# Designing a minibinder for a Pseudomonadaceae HPt protein

The target is an HPt (histidine phosphotransfer) domain-containing protein from Pseudomonadaceae.

Target sequence: MNEIHLDRDVLSTLKEVMEDGYLELLDTFLNDSEARLRVLHEARDAERLSATAHSFKGSSSNMGAIRLAELCGELEQRAKQPSLGGIEKLVSEIDSEFAHVRNLCREERESFHC

Starting binder, 69 residues: SIPQRLIILAVRYGPEGAVVPSARAYRRARKRSSKAAAERAFYRVMRRNAEKKPDTPEVREIRELLAQA

The two are predicted to dock like this:
């Protein structure tokens, strides 16, 4: 798997530290990310786009989802521009990248069970 | 041990980029020392990053959990 999508060394350390809370962490991240992605698709104003992209960038960064965090950072900056033209493509890129991250998190979830 | 709620809050609301450097410090210390020393390294880096962030209720709770360690 490509480390740019999900840093497995970060997750391995979090798994060791979190113990039986690791699944709750993964689920919390995935559920928050789904909700944030819905807001990115629905939002029509720069302030809501920027705020949501900022929080999505933060959680992605902290989970080792490097490319997802980069794309969210790009959207955050783009939303500060005078015009929102072209943001739909960037939101679509975030959607596609999250699909990769979600699949990797599902693999982590399945490997954790005993 | 490191409280699970601390990490969940740090991922959800915490300082951008704080968890990864803390995890790396833990891993480096774990190679050379005890689990307890690795936990202290994690807390040291996490405290440093949390001190630099706005005082929101969520960050305040993170700081409180860090202080109990």
């Amino acid at each position: 798997m490509n480390e740019i999508h999900l840093d497995r060394d970060v997750l391995s350390t979090l798994k060791e530290v979190m113990e039986d809370g690791y699944l709750e962490l993964l689920d919390t991240f995935l559920n928050d990310s789904e909700a944030r992605l819905r807001v990115l698709h629905e939002a029509r104003d720069a302030e809501r786009l920027s705020a949501t992209a900022h929080s999505f960038k933060g959680s992605s960064s902290n989970m080792g989802a490097i490319r997802l965090a980069e794309l969210c950072g790009e959207l955050e900056q783009r939303a500060k521009q005078p015009s929102l033209g072209g943001i739909e493509k960037l939101v679509s890129e975030i959607d596609s990248e999250f699909a990769h991250v979600r699949n990797l998190c599902r693999e982590e979830r399945e490997s954790f069970h005993c | 041990s490191i409280p699970q709620r601390l990490i969940i809050l740090a991922v959800r609301y915490g300082p951008e980029g704080a968890v990864v450097p803390s995890a790396r410090a833990y891993r480096r210390a774990r190679k050379r020392s005890s689990k307890a020393a690795a936990e202290r390294a994690f807390y040291r880096v996490m405290r440093r990053n949390a001190e630099k962030k706005p005082d929101t209720p969520e960050v305040r709770e993170i700081r409180e959990l860090l202080a109990q360690a």

The site is mostly helical. It combines nonpolar target residues, including L14, V17, M18, L25, F29 and M63, with polar T13 and N62 and charged D9, E16, D32 and K57. The binder meets it mainly with helices 1 and 2 and their connecting loop.

Each trial mutates the parent sequence, meaning the best design so far. All structures and binding effects here come from computation, not experiment.

## Trial 1: I7T and V45T

In binder helix 1, I7 rests against target V17, M18 and L25; V45, in helix 3, has no steady target contact. Predicted affinity is essentially unchanged, so the parent sequence stays. T7 retains only target M18, but new contacts elsewhere may compensate.

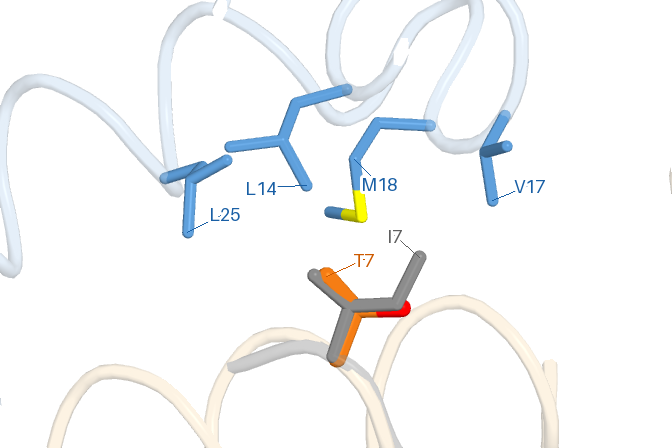
I7T beside target L14, V17, M18 and L25, with the old side chain gray, the new one orange and target residues blue. The close-ups each come from a single predicted structure, whose polar contacts are dashed; a bond that most other predictions lack is treated as absent in the text.

## Trial 2: E16D and A23R

The binder's loop residue E16 forms a salt bridge with target K57, while A23 in helix 2 touches target T13. This variant is a much poorer predicted binder and is dropped. The shorter D16 loses the bridge, and R23 pairs with target D7. Two lost loop hydrogen bonds to target N62 may contribute, though neither mutation is isolated.

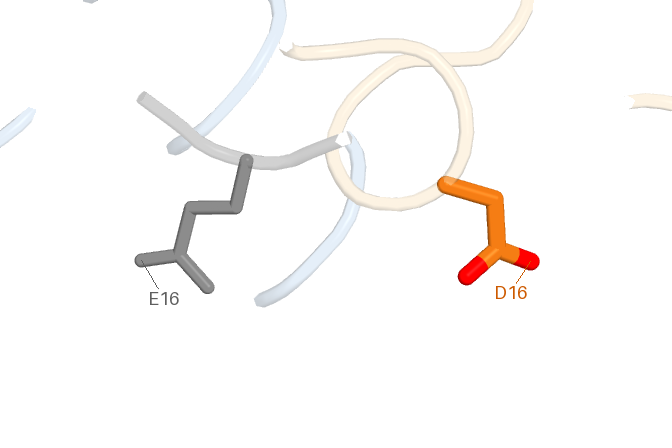
E16D, with the old binder overlaid on the new pose and no target residue close enough to draw.

## Trial 3: R27K

Binder R27, in helix 2, forms a salt bridge with target D9. Lysine leaves predicted binding about level and is not adopted. It preserves the charge and the bridge, which probably explains the tolerance.

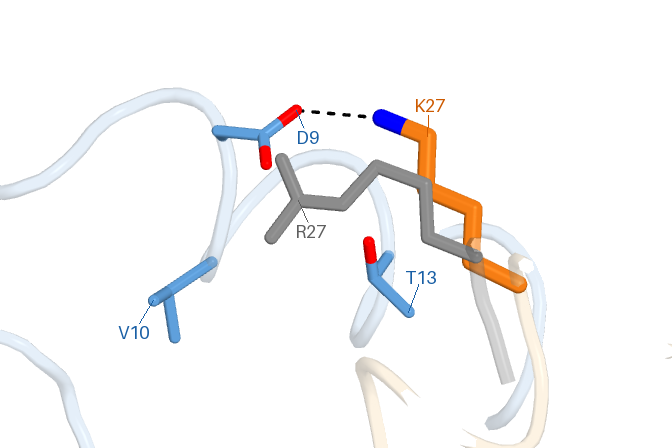
R27K near target D9, V10 and T13.

## Trial 4: I7D, P15R and E16Y

Binder I7 contacts the nonpolar patch, P15's backbone bonds to target N62, and E16 pairs with target K57. Predicted affinity decreases sharply, and the parent sequence stands. The pose shifts, R15 meets target H54 and S55, and Y16 loses the bridge. D7 also lies near target E24, so charge repulsion is one plausible cause among several.

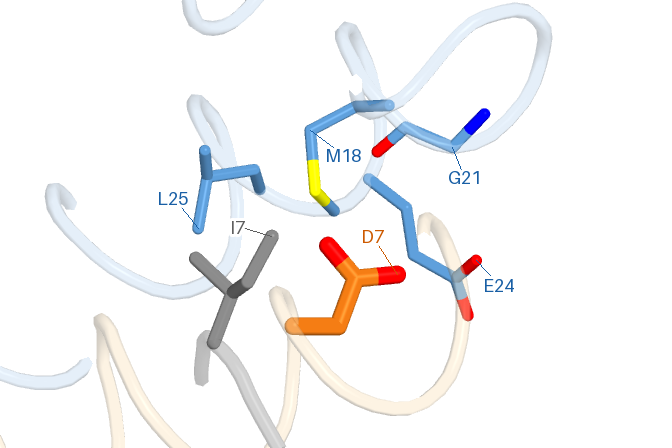
I7D near target M18, G21, E24 and L25, with the old binder overlaid on the new pose.

## Trial 5: V20I

Binder V20, early in helix 2, leans on target V10. Expected affinity hardly moves, so valine stays. Isoleucine additionally reaches target N62, a gain perhaps offset by two lost backbone hydrogen bonds to that residue.

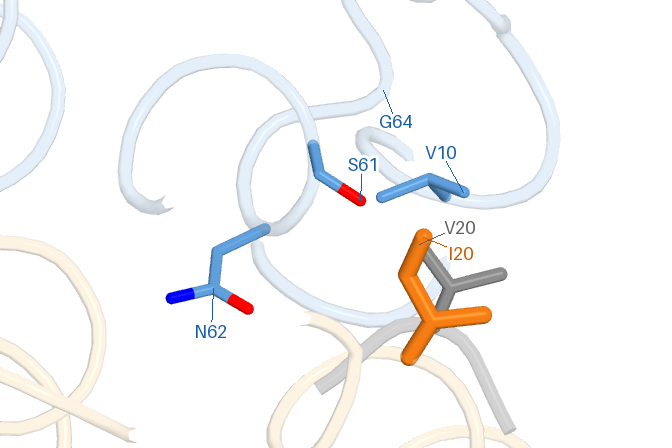
V20I near target V10, S61, N62 and G64.

## Trial 6: V11F

In helix 1, binder V11 sits against target L25 and M63. The mutant is a comparable predicted binder and is not kept. Its ring adds target F29, S59 and N62, but binder Q4 loses hydrogen bonds, possibly cancelling the benefit.

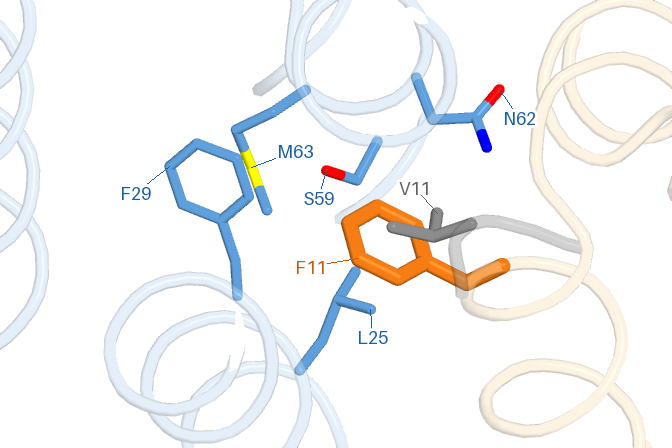
V11F among target L25, F29, S59, N62 and M63.

## Trial 7: P15L and A23P

Binder P15 bonds through its backbone to target N62, and A23 touches target T13. Predicted binding is little changed, leaving the parent sequence in place. L15 keeps the bond, presumably because it needs no particular side chain. P23 only grazes target T13, with no net penalty evident despite proline's tendency to disrupt helices.

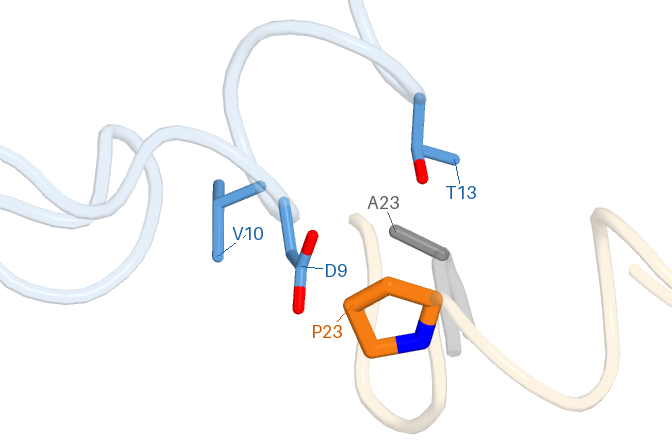
A23P near target D9, V10 and T13.

## Trial 8: I7H, E16V and A23L

These mutations replace binder I7 on the nonpolar patch, E16 opposite target K57, and A23 against target T13. Predicted affinity increases, and this becomes the parent sequence. H7 trades target V17 for L14, V16 loses the salt bridge, and L23 spans target T13 and L14. Leucine's longer nonpolar reach may outweigh the lost bridge, although the three effects are not separated.

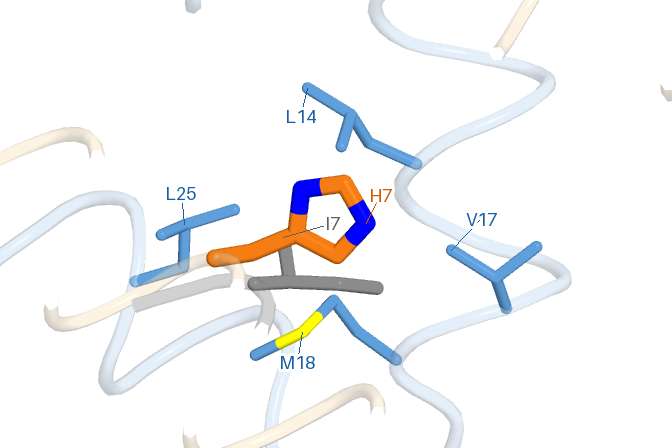
I7H beside target L14, V17, M18 and L25.

## Trial 9: V11T and L23V

Binder V11 now contacts target L25, T28, F29 and M63, while L23 covers target T13 and L14. The pair is predicted to impair binding and is discarded. T11 brings a hydroxyl into nonpolar surroundings, and the shorter V23 exchanges target L14 for V10. Either could be responsible.

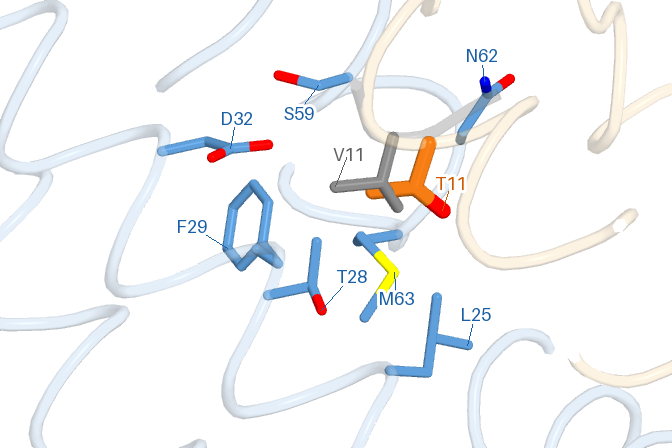
V11T among target L25, T28, F29, D32, S59, N62 and M63.

## Trial 10: A10R and R27V

The backbone of binder A10, in helix 1, bonds to target N62; R27 pairs with target D9 and touches T13. The result is expected to be a far weaker binder and is set aside. R10 still bonds to target N62, but V27 loses the salt bridge, and binder V11 and G14 lose backbone bonds. Crowding by arginine or the missing bridge could contribute.

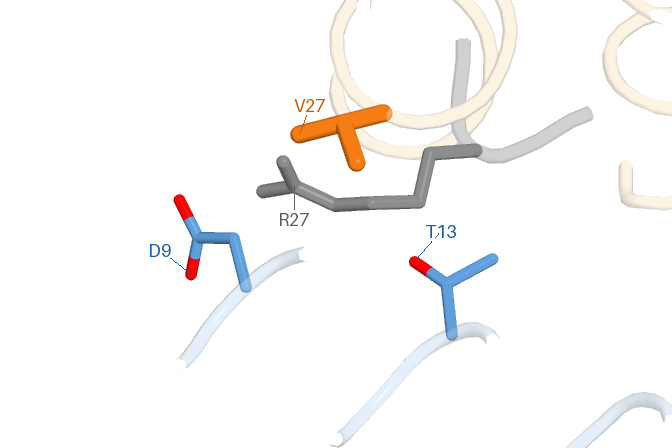
R27V near target D9 and T13.

## Trial 11: H7I

Binder H7 lies against target L14, M18 and L25. Restoring isoleucine is predicted to improve binding, and the mutation is carried forward. I7 holds those contacts and adds target V17. This nonpolar patch probably suits an aliphatic side chain better than a polar ring, though small threonine is tolerated in trial 1.

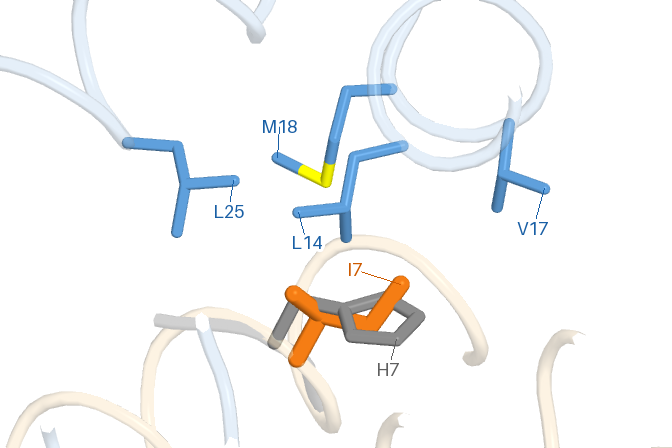
H7I beside target L14, V17, M18 and L25.

## Trial 12: R12Y

Binder R12, in helix 1, touches target T28, forms a salt bridge with D32 and bonds through its backbone to R36. Tyrosine is expected to reduce affinity greatly, so arginine stays. Y12 bonds to the target backbone at T28 and F29, but these bonds apparently cannot replace the charge pair and other lost contacts.

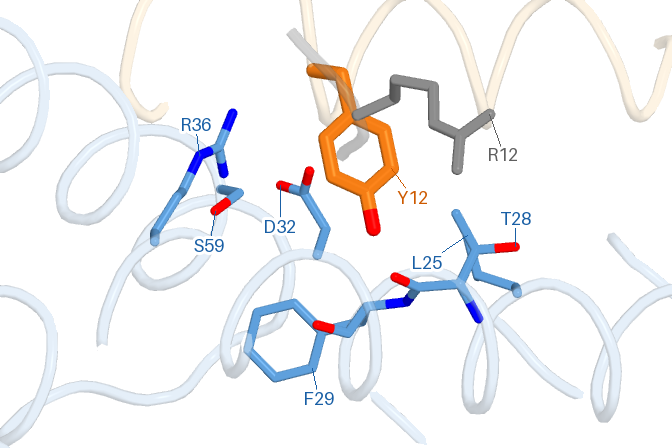
R12Y among target L25, T28, F29, D32, R36 and S59.

## Trial 13: Q4S

Early in helix 1, binder Q4 hydrogen-bonds to the target backbone at V17 and M18. Predicted affinity holds steady, and the parent sequence is retained. Serine touches target M18 but makes neither bond, suggesting that they contribute little or that new contacts from binder Y26 compensate.

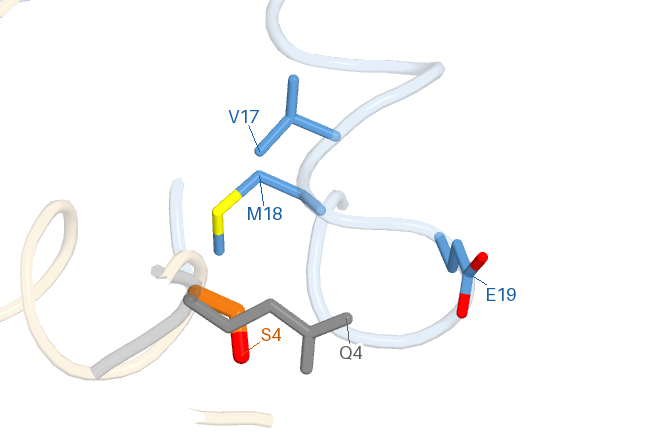
Q4S near target V17, M18 and E19.

## Trial 14: P15L and V16E

In the binder loop, P15 now rests on target H54 and S55, while V16 has no steady partner. The variant is a better predicted binder and becomes the parent sequence. L15 makes a backbone bond to target N62, and E16 regains the bridge to target K57. Both may help anchor the loop.

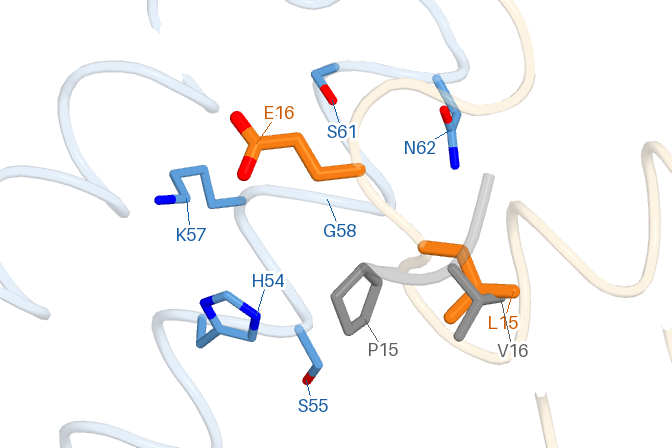
P15L and V16E near target H54, S55, K57, G58, S61 and N62.

## Trial 15: V11L, E16R and G17L

Binder V11 contacts target L25, F29 and M63; in the loop, E16 pairs with target K57 and G17 skims target S61 and N62. Expected affinity is similar, and none of the mutations is kept. L11 packs more widely, R16 moves to target S61, and L17 has no steady contact. Extra packing may balance the lost bridge.

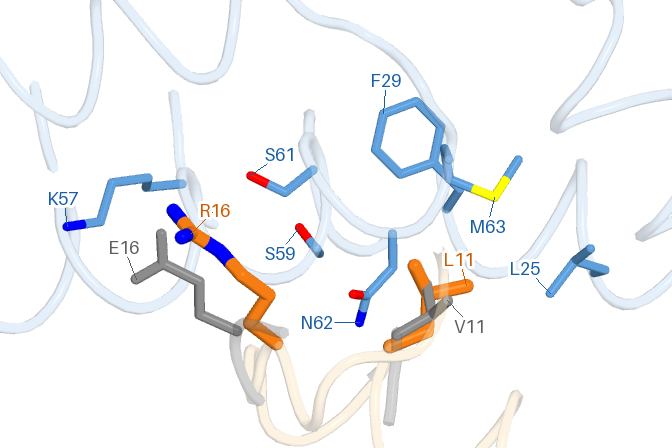
V11L and E16R near target L25, F29, K57, S59, S61, N62 and M63.

## Trial 16: R27H

In this parent sequence, binder R27 hydrogen-bonds to target T13. Histidine makes little difference to predicted binding and is not adopted. It only brushes target T13, suggesting that the bond is dispensable.

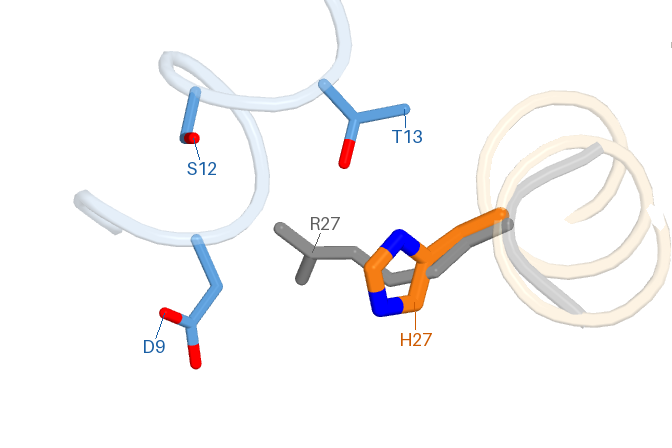
R27H near target D9, S12 and T13.

## Trial 17: V11Y, V19Q and R27Y

Binder V11 sits among nonpolar residues, V19 in helix 2 contacts target N62 through packing and a backbone bond, and R27 bonds to target T13. Predicted affinity decreases steeply, so the parent sequence remains. Y11 bonds to target D32, Q19 scarcely reaches target N62, and Y27 meets target D9 and S12. Binder I7 and I8 both lose target L25, so disturbed helix 1 packing may share responsibility with the lost backbone bond.

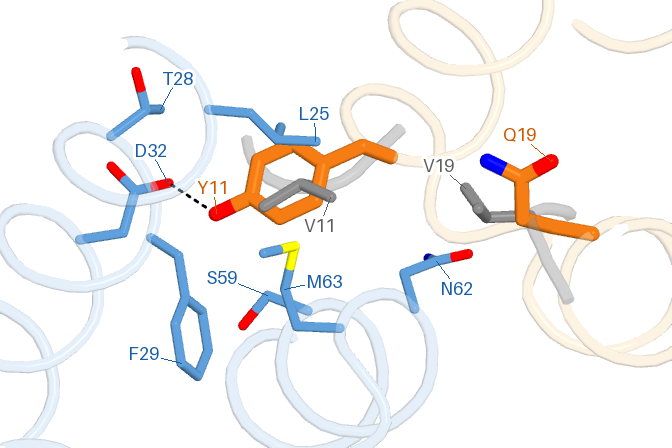
V11Y and V19Q near target L25, T28, F29, D32, S59, N62 and M63.

## What the predictions favor

The best design comes from trial 14. It differs from the start only by P15L and A23L, yet is expected to be a much stronger binder.

Final sequence: SIPQRLIILAVRYGLEGAVVPSLRAYRRARKRSSKAAAERAFYRVMRRNAEKKPDTPEVREIRELLAQA

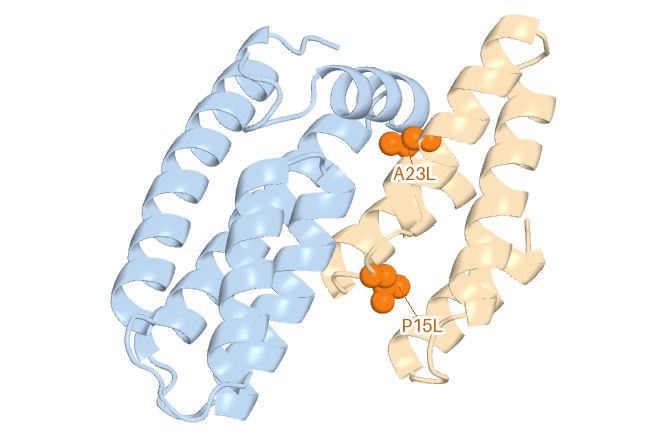
The final complex, with the target pale blue, the binder pale orange and side chains that differ from the start as orange spheres.

The predictions favor a nonpolar face on binder helix 1, with I7, I8 and V11 covering the patch around target M18, L25 and F29. Isoleucine outperforms histidine at position 7, while larger nonpolar residues at 11 bring no evident gain. Beside this face, arginine at 12 is strongly preferred to tyrosine, probably because it pairs with target D32.

Elsewhere, they favor binder L23 against target T13 and L14, L15 together with E16 opposite target K57, and backbone bonds from binder positions 10, 15 and 19 to target N62. These preferences rest on combined mutations and are less certain. Binder positions 4, 20 and 27 tolerate the single mutations tried.

The predictions also caution against aspartate at binder position 7, arginine at 10, threonine or tyrosine at 11, and valine or arginine at 23, although each appears only alongside other mutations.